Engineer: The target is bleomycin resistance protein: MERKSHLLKGIPVLASLNIKKTVDFYQTKLGFNRLGYLDDNYAVIARDNFVVHFWKCNDKIHPENTSCYVDVEDIDTLYKELKTFGVIHPNGTLKNHPYGMREFAILDLDGNLIKFGQEIEN

The starting binder is a nanobody, numbered sequentially along its chain: QVQLVESGGGSVQAGGSLRLSCAASGYTLSSGSVGWFRQAPGKEREGVAALNMLTLEEYYADSVKGRFTVSLDNAKNTVYLQMNSLKPEDTALYYCAAARSFYSDGLRPELYDYWGQGTQVTVSA

This is the structural model for those sequences.
Amino acid sequence: MERKSHLLKGIPVLASLNIKKTVDFYQTKLGFNRLGYLDDNYAVIARDNFVVHFWKCNDKIHPENTSCYVDVEDIDTLYKELKTFGVIHPNGTLKNHPYGMREFAILDLDGNLIKFGQEIEN
Amino acid sequence: QVQLVESGGGSVQAGGSLRLSCAASGYTLSSGSVGWFRQAPGKEREGVAALNMLTLEEYYADSVKGRFTVSLDNAKNTVYLQMNSLKPEDTALYYCAAARSFYSDGLRPELYDYWGQGTQVTVSA
Repeated sequence: MERKSHLLKGIPVLASLNIKKTVDFYQTKLGFNRLGYLDDNYAVIARDNFVVHFWKCNDKIHPENTSCYVDVEDIDTLYKELKTFGVIHPNGTLKNHPYGMREFAILDLDGNLIKFGQEIEN
Repeated sequence: QVQLVESGGGSVQAGGSLRLSCAASGYTLSSGSVGWFRQAPGKEREGVAALNMLTLEEYYADSVKGRFTVSLDNAKNTVYLQMNSLKPEDTALYYCAAARSFYSDGLRPELYDYWGQGTQVTVSA
């Protein structure tokens, strides 16, 4: 029987100036309560099915130029939740876009941009 | 030395719930995959649930999907198995195990380096 390779899922690897502070921010502000591998230089954390990794960096240019996109169910409920923690990007408030997505964005503590999107139903 | 110590086993009626705990000393459970296994009398040890700490993917035997949930508390270095809607066929000696590597199919016992001594779960009709 022929073996075939399969790509399964993507996991963003974002940058962190301080792993402990990043984990605390994601847990307390963004509800990322599933914690995996963790040391002073690397963290694995998740909320629901979305998993993200962080590598320890020494320069804010890295997190300030790193982003990811997250597909979301019930984006309006998530937006209301995250708005209460003051993390919404000032130019990234929730709105509909002509390419068929309803989106908003946050900045984490080090400047990583996270975009959330949900397909607009007709 | 690495020690895994299970607790939370016992007797319960069908439809009931139990939560198993496995506390580790001498090893950080988030450094690899962790798993729960069970062995009923006269049967081979089988994988029940597993968690890959690099991907945070959960794996379950078909017989327990939707009823059992595996989780880790990093601060306590303890892995849990929440068992709901228990059936008599869930009666077995339950083991926790830890592997030094991360596995995408963590239900195979031969992948695991460290094992607990087991805790008995008995489910009566």

How does it sit on the target?

Analyst: Every structure and binding effect described here is computed, not measured. The nanobody lies against the target's strands, mostly through CDR2. Binder M53 rests on target G36 and forms a backbone-to-backbone hydrogen bond with Y37. Binder L54 lies against target H53, and binder L56 sits among target R34, G36, V44 and I45. Binder E57 and E58 form salt bridges with target K9 and R34, respectively, while binder T55 touches target I11.

Outside CDR2, the binder's framework residue N74 meets target L35 and hydrogen-bonds to the G36 backbone, and F102 in CDR3 leans on target Y37.

Engineer: With that as the baseline, what does E57F/F102I do?

Analyst: It replaces the binder's partner for target K9 and the ring touching target Y37. The variant ranks far lower, with no reliable placement on the target. Losing either the charge pair or the aromatic contact could be responsible.

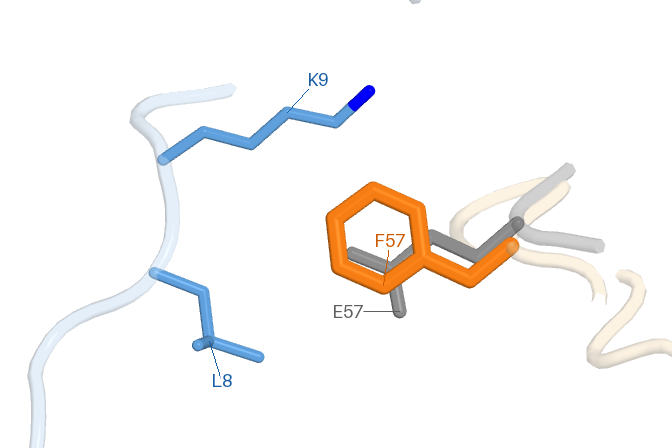
E57F beside target L8 and K9, with the old side chain gray, the new one orange and target residues blue. These views use one predicted model apiece and draw its polar contacts as dashes; only those that persist from model to model count as bonds in the text.

Engineer: What about M53H/L54G?

Analyst: Binder M53 contacts target G36 and Y37, while L54 touches target H53 and hydrogen-bonds to it through the backbone. The result is a large predicted loss and an uncertain pose. Glycine removes side-chain packing and may loosen the loop, though the new histidine could also fit badly.

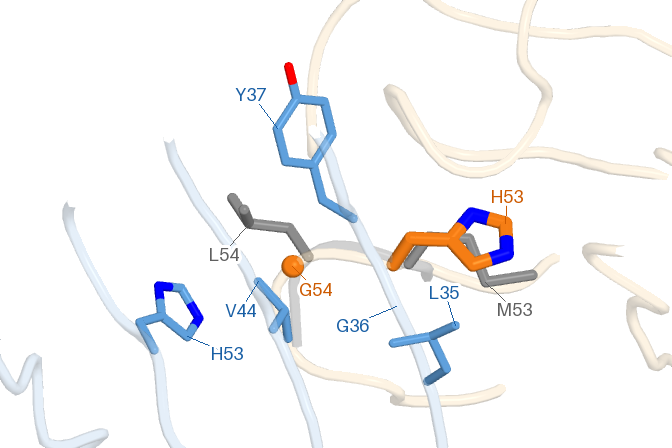
M53H/L54G near target G36, Y37, V44 and H53.

Engineer: And L51I/L56F?

Analyst: Binder L51 only grazes target R34, whereas L56 bonds to it through the backbone and nestles against target G36, V44 and I45. This variant underperforms badly in silico and cannot be placed with confidence. A rigid phenyl ring may be too bulky for the leucine's site.

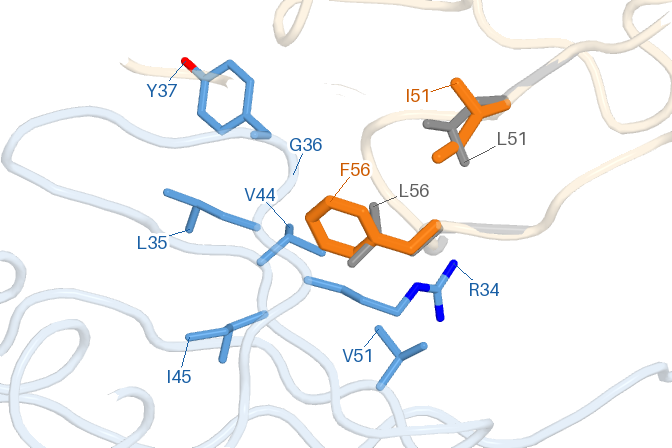
L51I/L56F laid onto the earlier design's pose, near target R34, G36, V44 and I45.

Engineer: How does L54V/L56D fare?

Analyst: The first leucine covers target H53, and the second the patch around target V44 and I45. The variant is a much poorer predicted binder, without a dependable pose. Burying aspartate's charge on that nonpolar patch is probably costly, and valine has less reach than leucine.

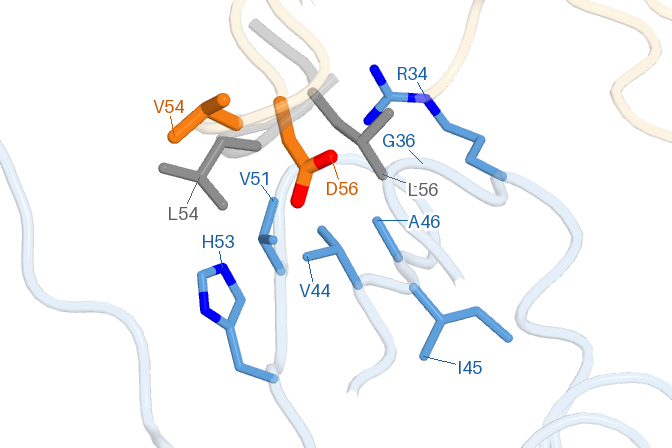
L54V/L56D overlaid on the earlier pose, with target R34, V44, I45 and H53.

Engineer: What happens with S31V/M53R?

Analyst: Binder S31, in CDR1, brushes target Y37, and M53 lies over target G36. The pair ranks far lower, and its contacts cannot be read reliably. Arginine may be hard to accommodate where the two backbones meet, but its effect is not separated from the valine's.

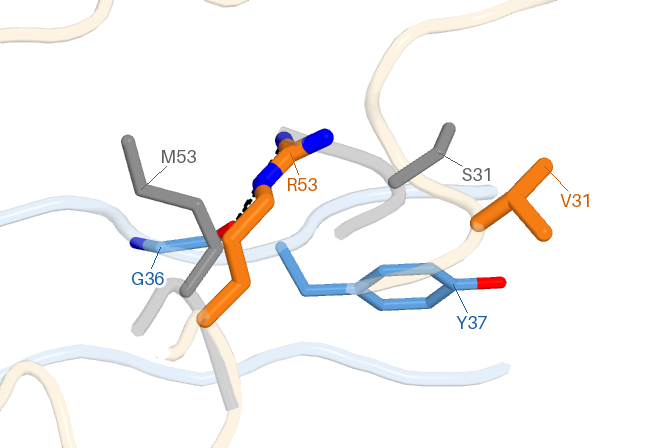
S31V/M53R beside target G36 and Y37.

Engineer: How about L56I/F102Y?

Analyst: Binder L56 occupies the patch at target V44 and I45, and F102 touches target Y37. This is a predicted loss. Binder I56 keeps the leucine's contacts and adds target L35 and A46, while Y102 only skims target Y37. The weakened ring contact or isoleucine's branching near the backbone may be the cost. Touching more residues does not guarantee a better fit.

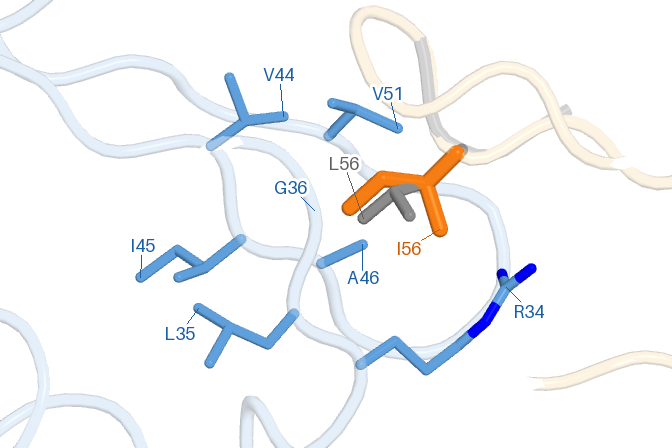
L56I among target R34, L35, G36, V44, I45 and A46.

Engineer: What comes of L54T/L56D?

Analyst: The binder gives up its leucines against target H53 and around target V44. It underperforms by a wide margin in silico, with no trustworthy pose. Both replacements are shorter and more polar, so lost hydrophobic packing is a plausible cause.

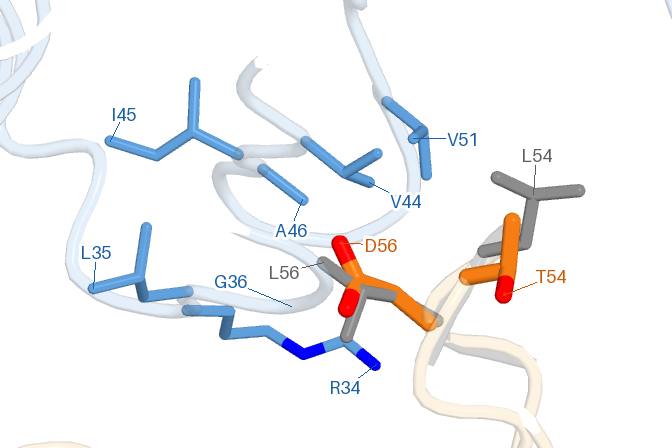
L54T/L56D superimposed on the earlier pose, near target R34, V44, I45 and V51.

Engineer: And L54T/E57Q?

Analyst: Binder L54 meets target H53, and E57 pairs with target K9. The predicted loss is large and the placement unresolved, so the starting design remains the baseline. Glutamine resembles glutamate in size but cannot make a salt bridge, and threonine may cover the histidine poorly.

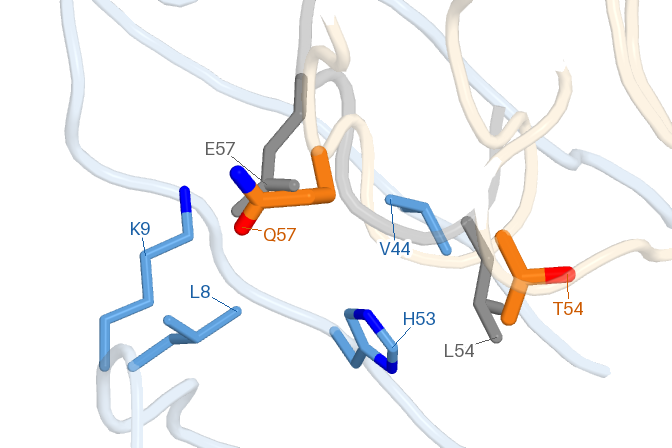
L54T/E57Q with target K9, V44 and H53.

Engineer: What does S31R/L54W do?

Analyst: Binder S31 makes only glancing contact with target Y37, and L54 rests against target H53. This variant outperforms the baseline in silico and takes its place. Binder R31 lies along target Y37 and hydrogen-bonds to the L38 backbone. Binder W54 keeps both the packing and the backbone bond with target H53, and also reaches Y37 and Y42. The broad indole probably suits this aromatic cluster, though either replacement could contribute.

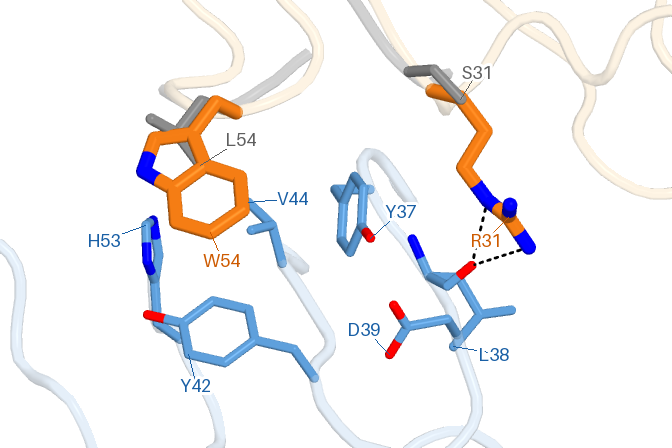
S31R/L54W against target Y37, L38, Y42 and H53.

Engineer: From that baseline, what about M53R/F102Y?

Analyst: Both old residues contact target Y37, M53 by its backbone and F102 by packing. The variant is a far poorer predicted binder, and no clear pose emerges. Each replacement has already appeared in a losing pair, so either may be unfavorable.

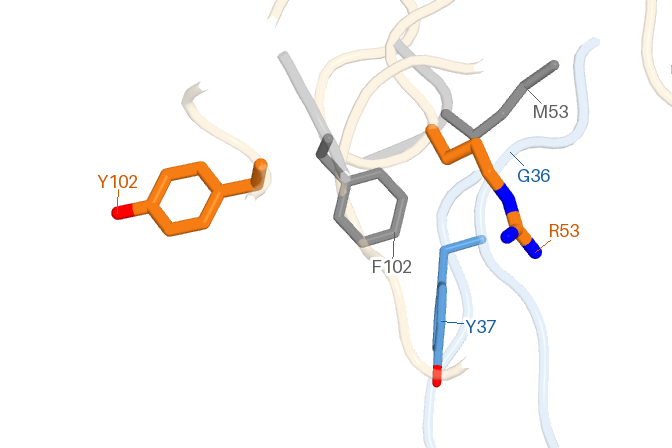
M53R/F102Y next to target G36 and Y37.

Engineer: How does L56N/E58D compare?

Analyst: Binder L56 covers target V44 and I45, and E58 forms the salt bridge to target R34. It ranks far below the baseline, with its position in doubt. Asparagine's polar amide likely suits the nonpolar patch poorly, and the shorter acid's effect cannot be separated here.

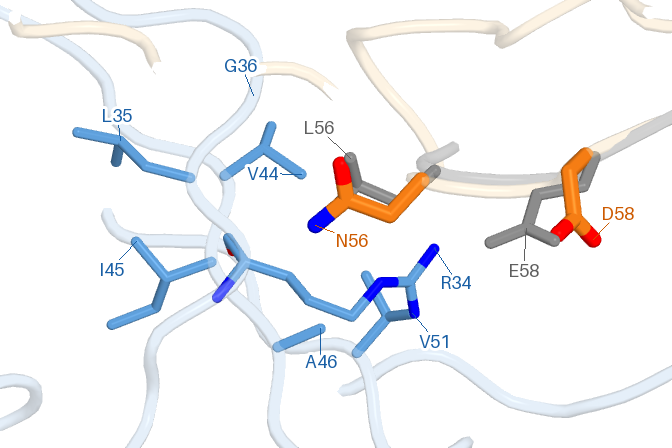
L56N/E58D laid over the earlier pose, with target R34, G36, V44 and I45.

Engineer: And W54L/T55S?

Analyst: Binder W54 spans target Y37, Y42 and H53, while T55 in this baseline just brushes target V51. The variant underperforms in silico. Binder L54 holds target H53 but loses both tyrosines. Binder S55 has faint contacts with target K9, I11 and V51, and E57 gains packing against K9. Since binder R31 is still present, this suggests that the tryptophan matters, although the serine may share the blame.

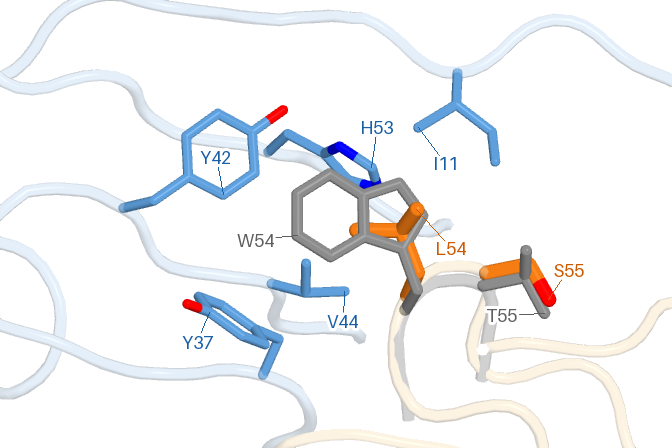
W54L/T55S near target I11, Y37, Y42 and H53.

Engineer: What about W54L/L56W?

Analyst: These replace the binder's indole at target Y37, Y42 and H53 and its leucine at target V44 and I45. A large predicted loss follows, with no credible pose. Tryptophan's value seems to depend on its site: it may crowd position 56, while leucine leaves the aromatic cluster partly uncovered.

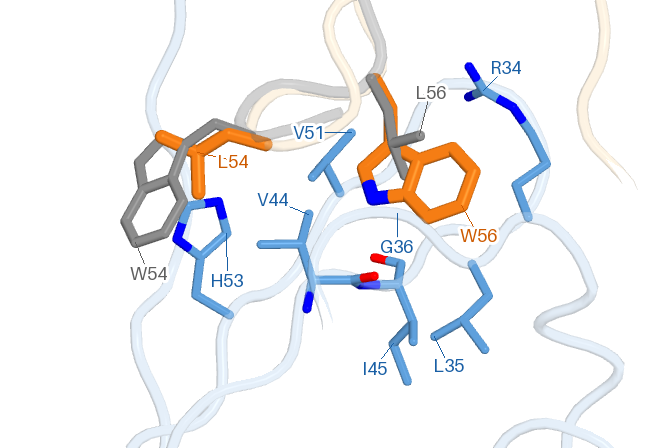
W54L/L56W placed on the earlier pose, beside target R34, V44, I45 and H53.

Engineer: How does R31D/W54R do?

Analyst: Binder R31 engages target Y37 and the L38 backbone, and W54 covers the aromatic cluster. The variant ranks much lower. Binder D31 scarcely reaches target Y37 and makes no bond to L38. Binder R54 touches target Y42 and keeps the backbone bond to H53, but loses the packing against Y37 and H53. Uncovering those rings probably hurts.

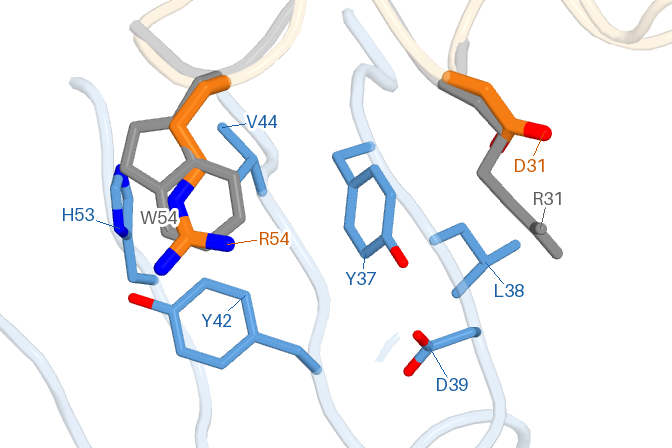
R31D/W54R with target Y37, L38, D39, Y42 and H53.

Engineer: What happens with M53N/E57D/E58D?

Analyst: Binder M53 sits on target G36 and bonds to the Y37 backbone, while the glutamates pair with target K9 and R34. This is a predicted gain, and all three replacements enter the baseline. Binder N53 preserves the methionine's contacts and D57 keeps its salt bridge, but D58 hardly reaches target R34. The contacts do not explain the improvement.

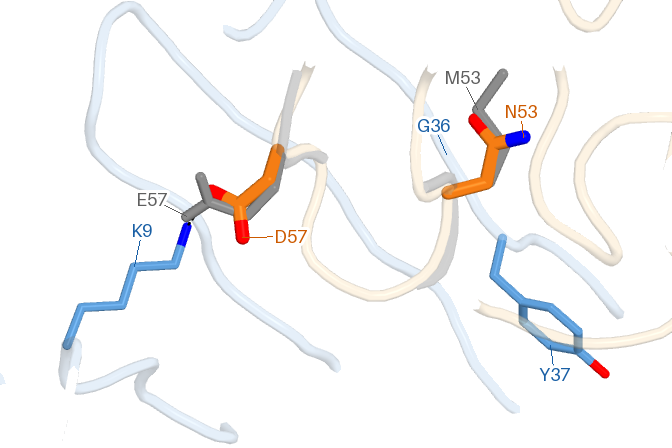
M53N and E57D beside target K9, G36 and Y37.

Engineer: And W54Y/T55M?

Analyst: Binder W54 contacts target Y37, Y42 and H53, and T55 now has a backbone hydrogen bond to target K9. The variant is a poorer predicted binder, so the baseline stays. Binder Y54 retains target Y42 and H53, adding a hydrogen bond to Y42, but loses Y37. Binder M55 rests on target I11 without the K9 bond. Elsewhere, binder D58 gains a salt bridge to target R34, and binder N74 loses its bond to target G36. The new polar contacts may not repay what is lost.

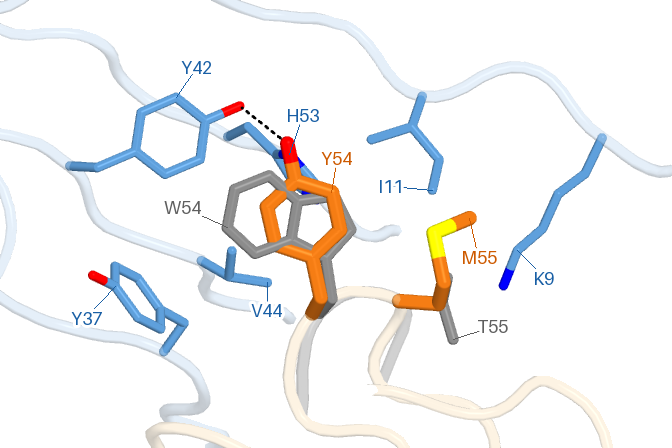
W54Y/T55M near target K9, I11, Y37, Y42 and H53.

Engineer: What does S30T/L51I do?

Analyst: Binder S30 lightly touches target G36, Y37 and L38, and L51 grazes target R34. The variant ranks higher and becomes the baseline. Binder T30 settles against target G36, while I51 stays marginal. Binder D58 forms the salt bridge with target R34, and N74's bond to target G36 disappears. Threonine's extra methyl may improve the fit, or isoleucine may subtly reposition CDR2.

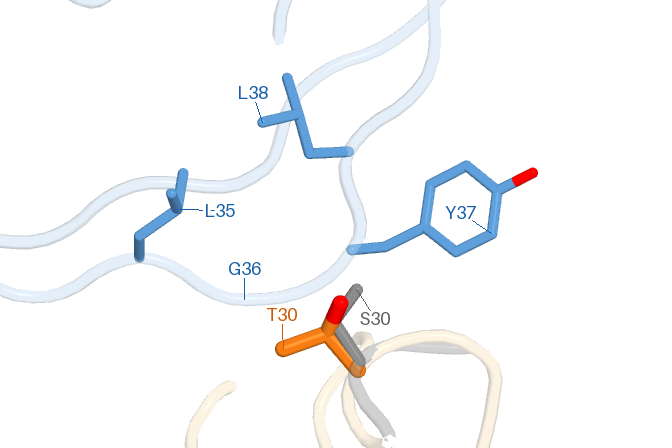
S30T beside target L35, G36, Y37 and L38.

Engineer: How about T30I/W54F/A99V?

Analyst: Binder T30 touches target G36, W54 spans the aromatic cluster, and A99 in CDR3 has no consistent target contact. The combination underperforms in silico. Binder I30 still meets target G36, and V99 gains no steady contact. Binder F54 keeps target Y42 and H53 and adds V44, but misses Y37. Leucine, arginine and tyrosine miss it too, which suggests that the indole's reach matters, though position 54 never changes alone.

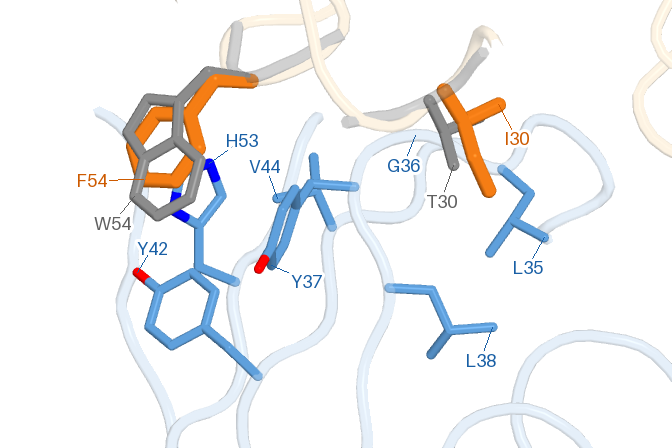
T30I and W54F with target G36, Y37, Y42, V44 and H53.

Engineer: Which design is best overall?

Analyst: The one carrying S30T/S31R/L51I/M53N/L54W/E57D/E58D is a far better predicted binder than the start, and its interface is modelled with confidence. Its sequence is: QVQLVESGGGSVQAGGSLRLSCAASGYTLTRGSVGWFRQAPGKEREGVAAINNWTLDDYYADSVKGRFTVSLDNAKNTVYLQMNSLKPEDTALYYCAAARSFYSDGLRPELYDYWGQGTQVTVSA

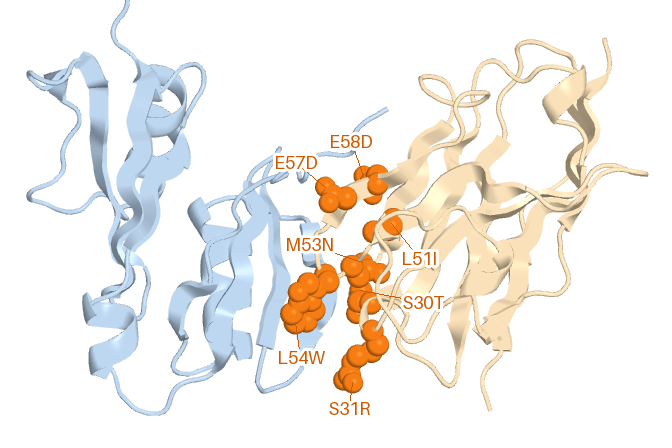
The whole final complex, with the target pale blue, the binder pale orange and side chains that differ from the start as orange spheres.

Engineer: What does this target want from a binder?

Analyst: The predictions favor a CDR2 held by backbone hydrogen bonds, from binder positions 53, 54, 55 and 56 to target Y37, H53, K9 and R34, respectively. They favor tryptophan at 54, spanning target Y37, Y42 and H53, and leucine at 56, fitting against target R34, G36, V44, I45 and V51. Acids at 57 and 58 pair with target K9 and R34, and aspartate is long enough in the final design. Around this core, binder T30 and N53 cover target G36, binder R31 and F102 meet target Y37, binder T55 touches target I11, and binder N74 rests on target L35.

Because the replacements come in groups, the preferences at single positions are inferences. On that basis, the predictions argue against small side chains or arginine at 54, and even the smaller aromatic rings appear less suitable there. They also disfavor polar or aromatic residues at 56, histidine or arginine at 53, removing the negative charge at 57, and replacing F102 with isoleucine or tyrosine.